The target was 5-hydroxyisourate hydrolase from Eurotiomycetes.

Target sequence: MASPITCHVLNTLSGTPAAGLKATLTLLSTSTSLPTNVSFHAVTNEDGRVKGWDSPTDTTLTELMDKFTAGERIPWSIKFDVGRWYEEKGVECFWPEVEVKFYVKKGERHYHVPVLVGPWTYTTYRGS

Starting nanobody sequence: QVQLQESGGGLVQPGGSLRLSCAASGGTGITLHMSWVRQAPGEGREWVSSIDAISGFTFYADSVKGRFTIARDNVKNTLYLLMDSLKSDDTAVYYCAKIDLTPDDDLGLHWGQGTQVTVSS

A model of the two together, with the target as the first chain:
Amino acid sequence: MASPITCHVLNTLSGTPAAGLKATLTLLSTSTSLPTNVSFHAVTNEDGRVKGWDSPTDTTLTELMDKFTAGERIPWSIKFDVGRWYEEKGVECFWPEVEVKFYVKKGERHYHVPVLVGPWTYTTYRGS
Amino acid sequence: QVQLQESGGGLVQPGGSLRLSCAASGGTGITLHMSWVRQAPGEGREWVSSIDAISGFTFYADSVKGRFTIARDNVKNTLYLLMDSLKSDDTAVYYCAKIDLTPDDDLGLHWGQGTQVTVSS
Repeated sequence: MASPITCHVLNTLSGTPAAGLKATLTLLSTSTSLPTNVSFHAVTNEDGRVKGWDSPTDTTLTELMDKFTAGERIPWSIKFDVGRWYEEKGVECFWPEVEVKFYVKKGERHYHVPVLVGPWTYTTYRGS
Repeated sequence: QVQLQESGGGLVQPGGSLRLSCAASGGTGITLHMSWVRQAPGEGREWVSSIDAISGFTFYADSVKGRFTIARDNVKNTLYLLMDSLKSDDTAVYYCAKIDLTPDDDLGLHWGQGTQVTVSS
């Protein structure tokens, strides 16, 4: 079952998927009607992708997104633990982590966040 | 579809020089990053050098810094690796890798088939 929020991470250093990379998806709500700083967790698969998130509560990502007010843009982030990931490979990395923030709106059921990561640069954009 | 074709490998004595080329063709994506990665017999792949296609910044593994130079010709869509002061440990198959922004708004990773570099005393 496809998650409403997915990402794809490639490692520029090796020219390979960034497999086994820890990712944290966080709701950065400033609205008084939404919970603050709710986080979901995942690890990228062998293709460098997150296709689903582990919830710390009984509330799923989809259920939380259904609580948004129509027309409102809600900030979220995905934080990638790239510093430790590279350090475990013996590679010095300039970034302790990479955090990508983006807006989510009610009624848009899919967001894709591709990240091209390296020890001294990174690039991201809104995917589809 | 993107094709990468490496050339310029061969047999060379220690202290010698080679220039590798990687010609890119096909595809409609935007190049984000290109790199050289090598693999010696019985070893895993080892990153050698990279160029960020947007900024033009270049990066080198410590083992090749000062001896190798990466360059990209955007008009010819060709990546180069100039290798000077070659050592026996530089013996490997050298692969070109390219990362694109795909037309489907995802990341595309492409590898060439490799070119053999042999440094023999």

All structures and effects on binding described here were computed rather than measured, and may be mistaken.

The first trial was Phe59Asp, in CDR2 of the nanobody (numbered sequentially along the chain). The phenylalanine had rested against target Trp120 and Thr121. The predicted effect on binding, judged against the starting design, was a reduction. The variant could not be placed on the target with confidence, probably because a short, charged side chain was a poor partner for a tryptophan ring. The starting design remained the current lead.

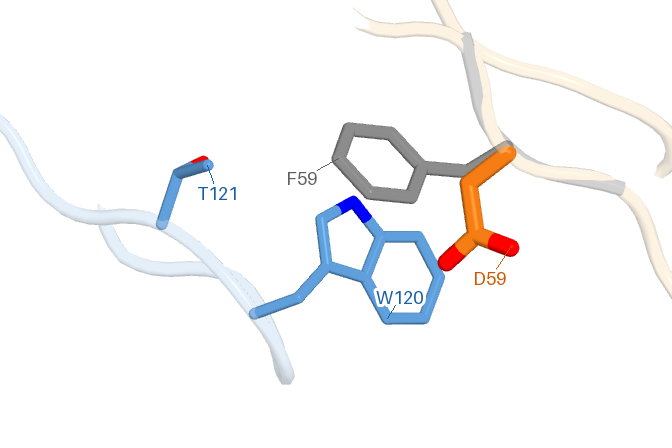
Phe59Asp overlaid on the starting pose, with the old side chain in gray, the new one in orange, and target Trp120 and Thr121 in blue. Each close-up shows one of several predicted models, with close polar atoms joined by dashes; the text goes by what most predictions agree on, which may be fewer bonds.

His33Asn replaced a CDR1 histidine that lay against target Thr12. As the predictions had it, this was a loss for binding. No reliable binding orientation emerged. Asparagine can mimic some of histidine's hydrogen bonding, so the result suggested that the ring's size or shape mattered more than its polarity.

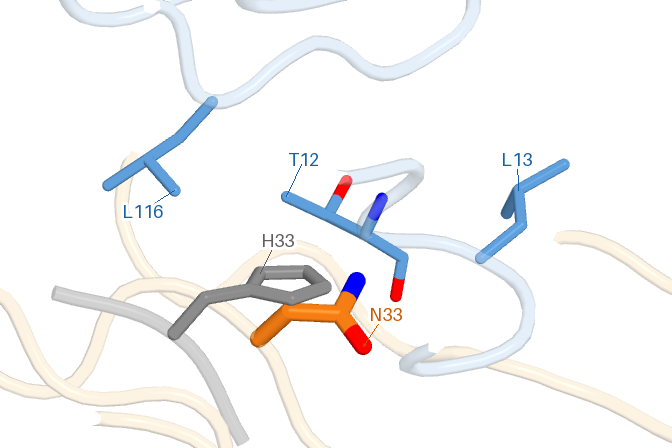
Nanobody mutation His33Asn beside target Thr12, Leu13 and Leu116.

His33Leu offered target Thr12 a hydrocarbon side chain in place of the same histidine. With this mutation, affinity was expected to decrease. The position of the nanobody again became uncertain. Hydrophobicity alone was apparently no substitute for a flat aromatic ring, and the histidine stayed.

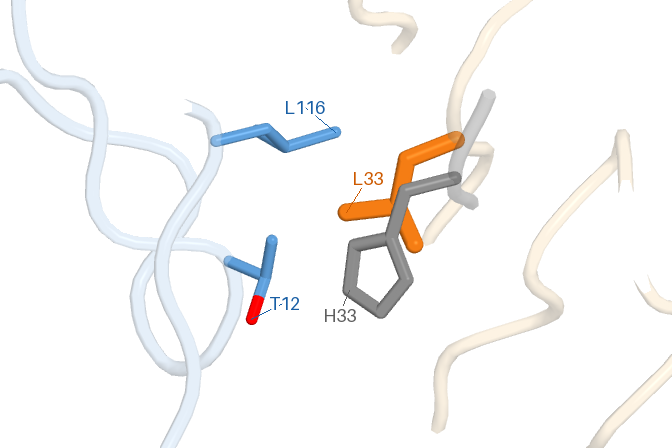
Nanobody mutation His33Leu beside target Thr12 and Leu116.

In CDR3, Leu107Phe enlarged a side chain nestled among the target's strand residues Leu10, Pro114, Val115, Leu116 and Tyr125. Its computed effect on binding, relative to the current lead, was roughly neutral. Phenylalanine touched the same residues. Elsewhere, nanobody Asp52 gained a hydrogen bond to target Thr121, while nanobody Ile99 lost contact with target Thr12 and nanobody Trp111 lost its hydrogen bond to the backbone of target Gly15. These shifts may have cancelled out, and leucine was retained.

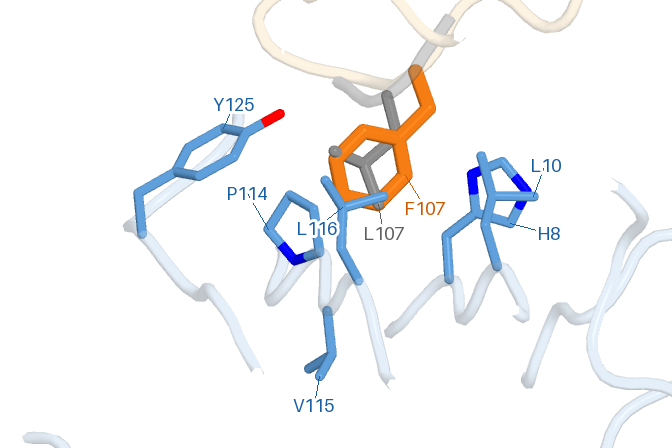
Nanobody mutation Leu107Phe among target His8, Leu10, Pro114, Val115, Leu116 and Tyr125.

Gly108Trp altered the adjacent CDR3 residue, which had only grazed target Leu10. By prediction, it was a setback for binding, and it was dropped. No dependable model of the complex resulted. The loop may have lacked room for an indole ring, or needed a backbone shape that glycine adopts more easily.

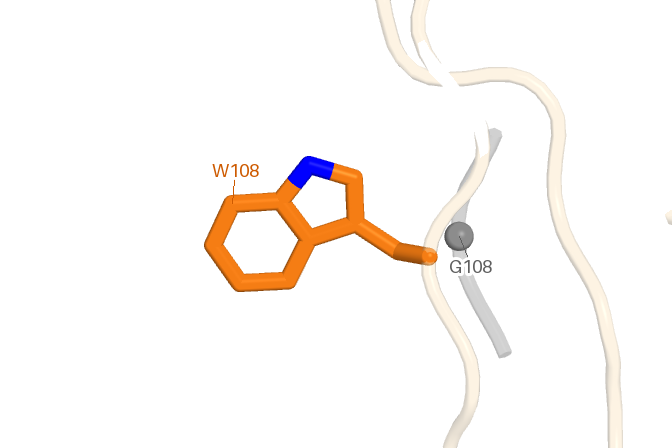
Nanobody mutation Gly108Trp, with no target residue near enough to be drawn.

Phe57Arg put a positive charge at a CDR2 position that had no consistent contact with the target. Affinity was predicted to stay about where it was. Arginine found no steady partner either, which probably explained why so different a side chain was tolerated. The current lead was unchanged.

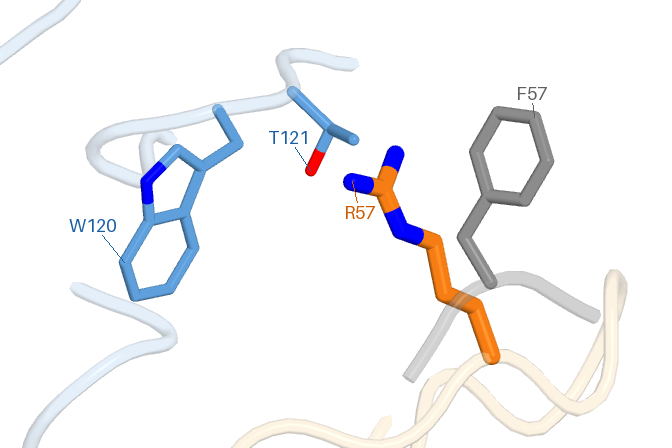
Nanobody mutation Phe57Arg, shown with target Trp120 and Thr121.

Phe59Ile exchanged the ring lying on target Trp120 and Thr121 for a smaller, branched side chain. Measured against the current lead's prediction, its modelled effect on binding was neutral, and it was not adopted. Isoleucine kept the contact with Trp120 but not with Thr121. Together with the aspartate trial, this suggested that the position needed nonpolar contact with the target's tryptophan, though not necessarily from a ring.

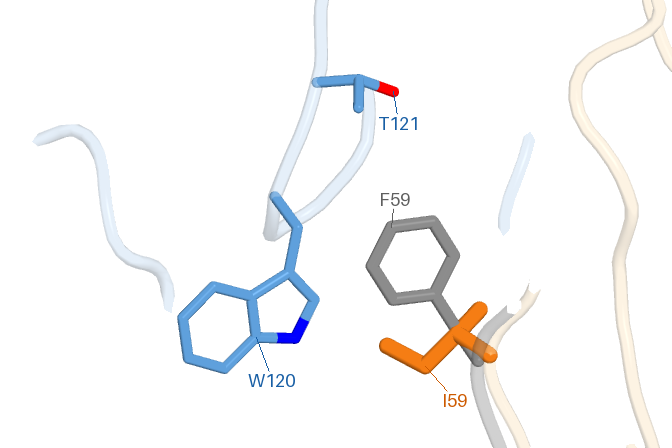
Nanobody mutation Phe59Ile beside target Trp120 and Thr121.

Asp105Gly removed the side chain of a CDR3 residue that touched target Gly127 and shared a backbone-to-backbone hydrogen bond with target Ser128. In the predictions, this was a gain for binding. The hydrogen bond survived, the Gly127 contact disappeared, and nanobody Leu32 now reached target Tyr125. Glycine may have let the loop settle more comfortably, or removed an unhelpful charge near the end of the target chain. This variant became the current lead.

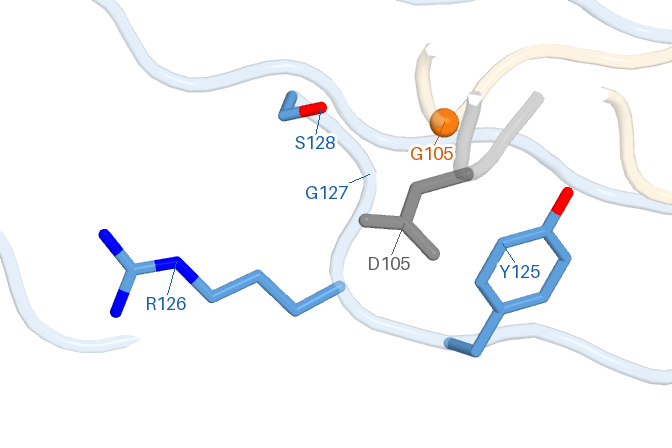
Nanobody mutation Asp105Gly alongside target Tyr125, Arg126, Gly127 and Ser128.

Leu107His introduced a polar ring where the current lead's leucine contacted target Leu10, Pro114, Val115 and Leu116. With this change, affinity was expected to fall. Yet histidine kept those neighbors, touched target His8 and formed a hydrogen bond to target Tyr125, while nanobody Asp106 also settled against His8. Since phenylalanine had been tolerated, the likely problem was the cost of burying a polar group in a hydrophobic patch. Leucine stayed.

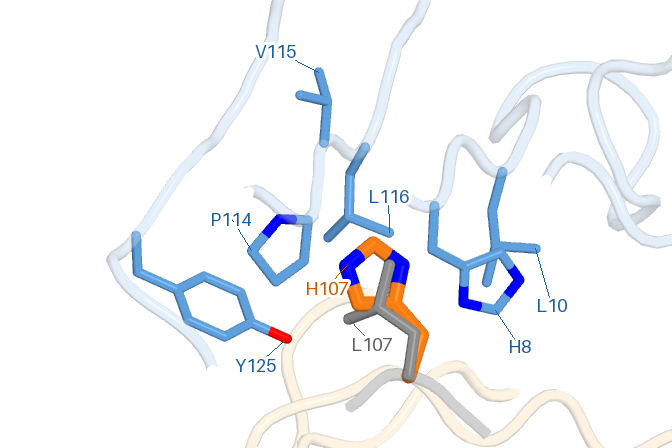
Nanobody mutation Leu107His among target His8, Leu10, Pro114, Val115, Leu116 and Tyr125.

Ile99Met placed a longer, unbranched side chain at a CDR3 site touching target Leu10, Thr12 and Leu116. The predicted effect on binding, judged against the current lead, was a large improvement. Methionine preserved these contacts and extended to target Gly15. Its reach and flexibility probably let it follow the surface more closely. The mutation was carried forward with Asp105Gly.

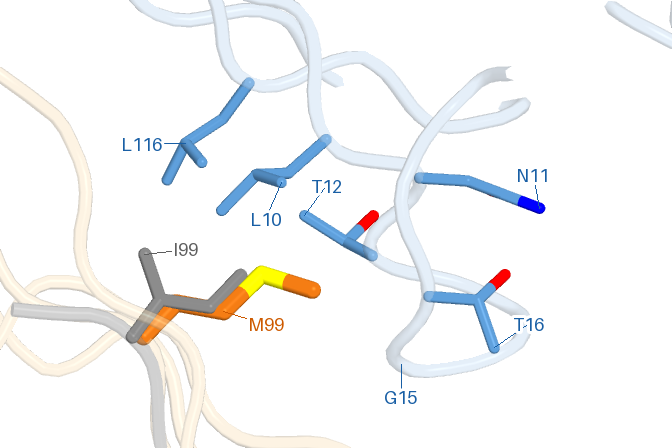
Nanobody mutation Ile99Met near target Leu10, Thr12, Gly15 and Leu116.

Asp106Thr changed a CDR3 aspartate that formed a salt bridge with target Arg49 and hydrogen bonds to target His8 and His112, while also resting on the latter. As modelled, it was a heavy loss for binding. Threonine merely brushed target Ser128, and nanobody Leu107 lost contact with target Val115. A neutral hydroxyl apparently could not stand in for the carboxylate in this polar cluster, so aspartate was kept.

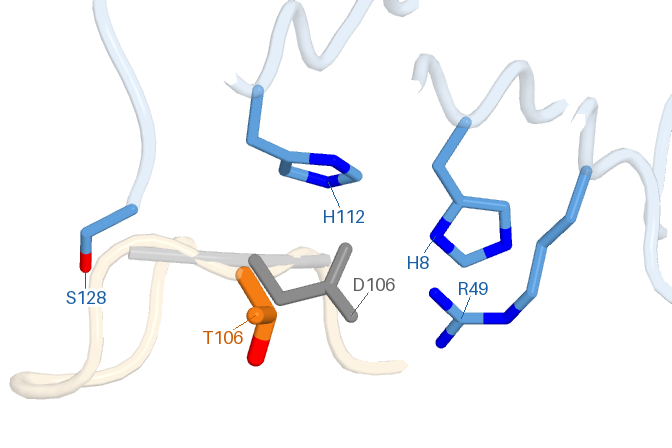
Nanobody mutation Asp106Thr, shown with target His8, Arg49, His112 and Ser128.

Leu101Glu brought a negative charge to a CDR3 position that leaned on target Tyr125. Affinity was expected to hold roughly steady. Glutamate still touched the tyrosine, which also gained a contact with nanobody Leu107 and a backbone hydrogen bond from nanobody Asp106. However, nanobody Leu32 parted from that tyrosine, and nanobody Met99 from target Leu10 and Gly15. The trade seemed about even, and the current lead stood.

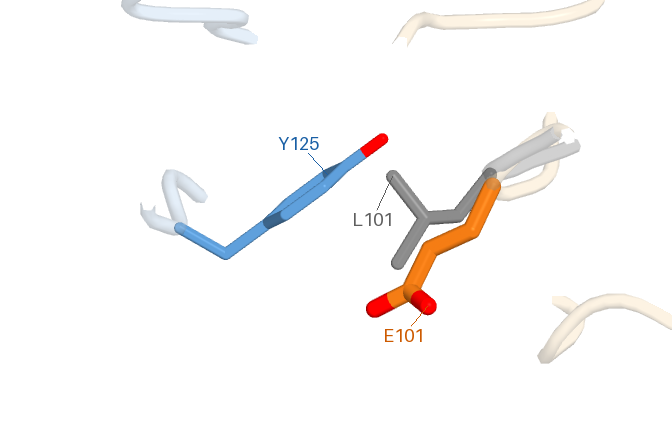
Nanobody mutation Leu101Glu beside target Tyr125.

Leu32Ile moved the branch point of a CDR1 side chain lying against target Leu116 and Tyr125. Its computed effect on binding, compared with the current lead, was a large reduction. Isoleucine touched the same residues, so the contacts did not explain the result. Branching next to the backbone might have strained the loop. Leucine was retained.

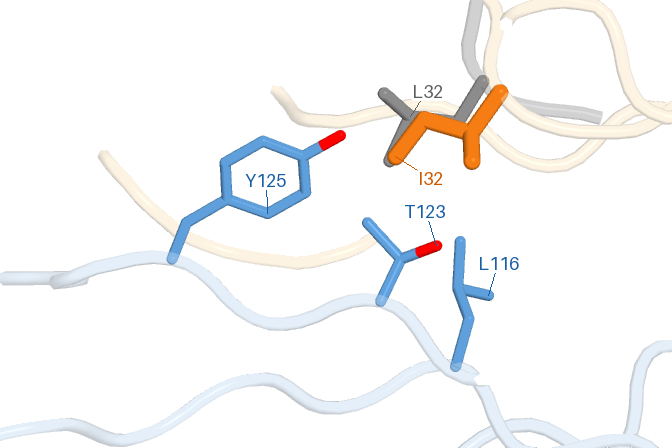
Nanobody mutation Leu32Ile near target Leu116, Thr123 and Tyr125.

Asp106Asn kept the approximate shape, but removed the charge, of the residue engaging target His8, Arg49 and His112. On the predicted evidence, this was a major loss for binding, and it was discarded. Asparagine made only glancing contact with His112, and the backbone hydrogen bond between nanobody Gly105 and target Ser128 vanished. Taken with the threonine trial, this pointed to a need for the negative charge.

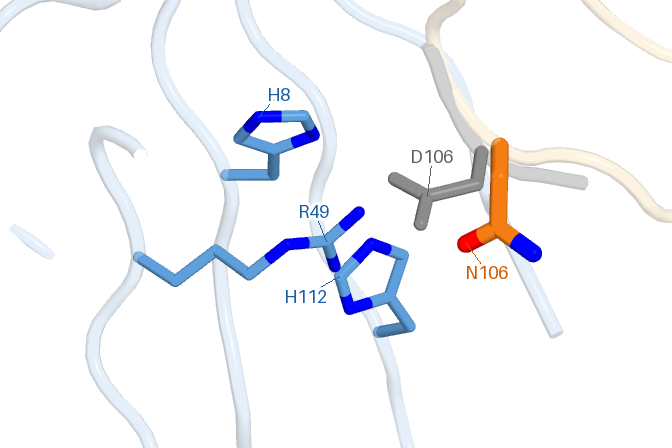
Nanobody mutation Asp106Asn, shown with target His8, Arg49 and His112.

Met99Val shortened the side chain spanning target Leu10, Thr12, Gly15 and Leu116. With this mutation, affinity was predicted to drop sharply. Valine reached only Leu10 and Leu116. Nanobody Gly105 also lost its hydrogen bond to target Ser128, and nanobody Asp106 and Leu109 no longer rested on target His112 and Pro17, respectively. A long side chain here probably helped seat the rest of CDR3, and methionine stayed.

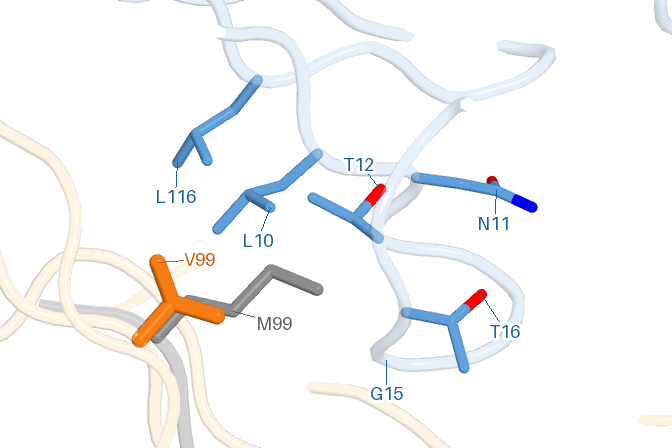
Nanobody mutation Met99Val near target Leu10, Thr12, Gly15 and Leu116.

His33Trp installed a larger ring system at the CDR1 position facing target Thr12. The predicted effect on binding, set against the current lead, was an improvement, and the mutation was kept. Tryptophan still contacted only Thr12, so no new partner accounted for the gain. A broader aromatic face may have covered it better, which would fit the poorer predictions for asparagine and leucine.

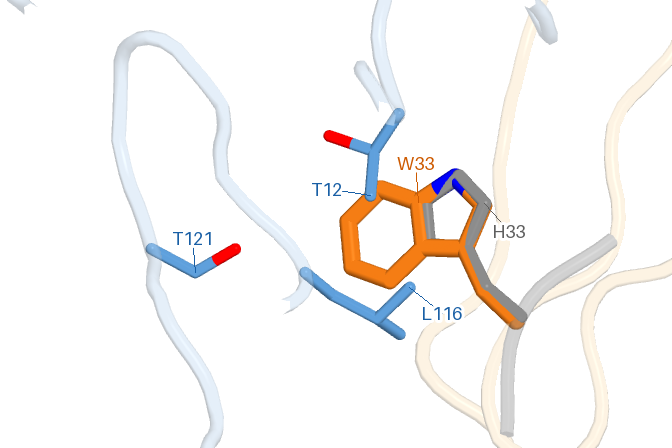
Nanobody mutation His33Trp near target Thr12, Leu116 and Thr121.

The best design overall combined His33Trp, Ile99Met and Asp105Gly. It was predicted to bind far better than the starting nanobody, and its interface was modelled with confidence.

Final nanobody sequence: QVQLQESGGGLVQPGGSLRLSCAASGGTGITLWMSWVRQAPGEGREWVSSIDAISGFTFYADSVKGRFTIARDNVKNTLYLLMDSLKSDDTAVYYCAKMDLTPDGDLGLHWGQGTQVTVSS

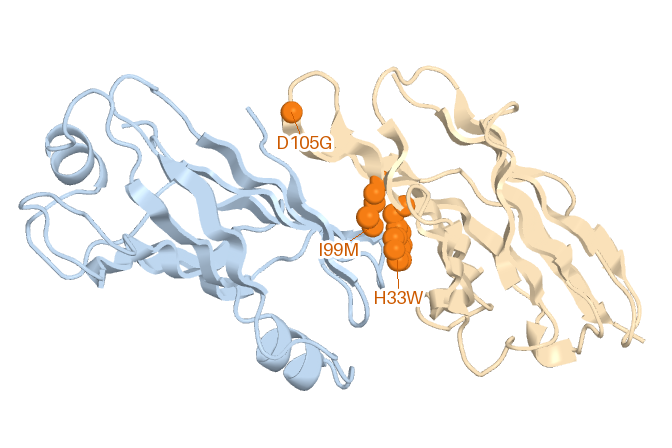
The final complex, with the target in pale blue, the nanobody in pale orange, and side chains that differ from the start as orange spheres.

Against this target, the predictions favored a CDR3 that paired hydrophobic contact with a charged anchor. Nanobody Met99 and Leu107 covered the patch around target Leu10 and Leu116, while nanobody Asp106 engaged target His8, Arg49 and His112. Glycine at nanobody position 105 sufficed for the backbone hydrogen bond to target Ser128. In the other loops, the preferred residues were leucine at 32, a large aromatic at 33, and a nonpolar side chain at 59 facing target Trp120. Nanobody Trp47, Asp104, Leu109 and Trp111 also made contacts but were never varied.

Arginine at nanobody position 57, glutamate at 101 and phenylalanine at 107 were tolerated without clear benefit. The predictions argued most strongly against neutralizing position 106, shortening 99 to valine or placing isoleucine at 32. They also disfavored aspartate at 59, a polar ring at 107, tryptophan at 108 and the loss of an aromatic ring at 33.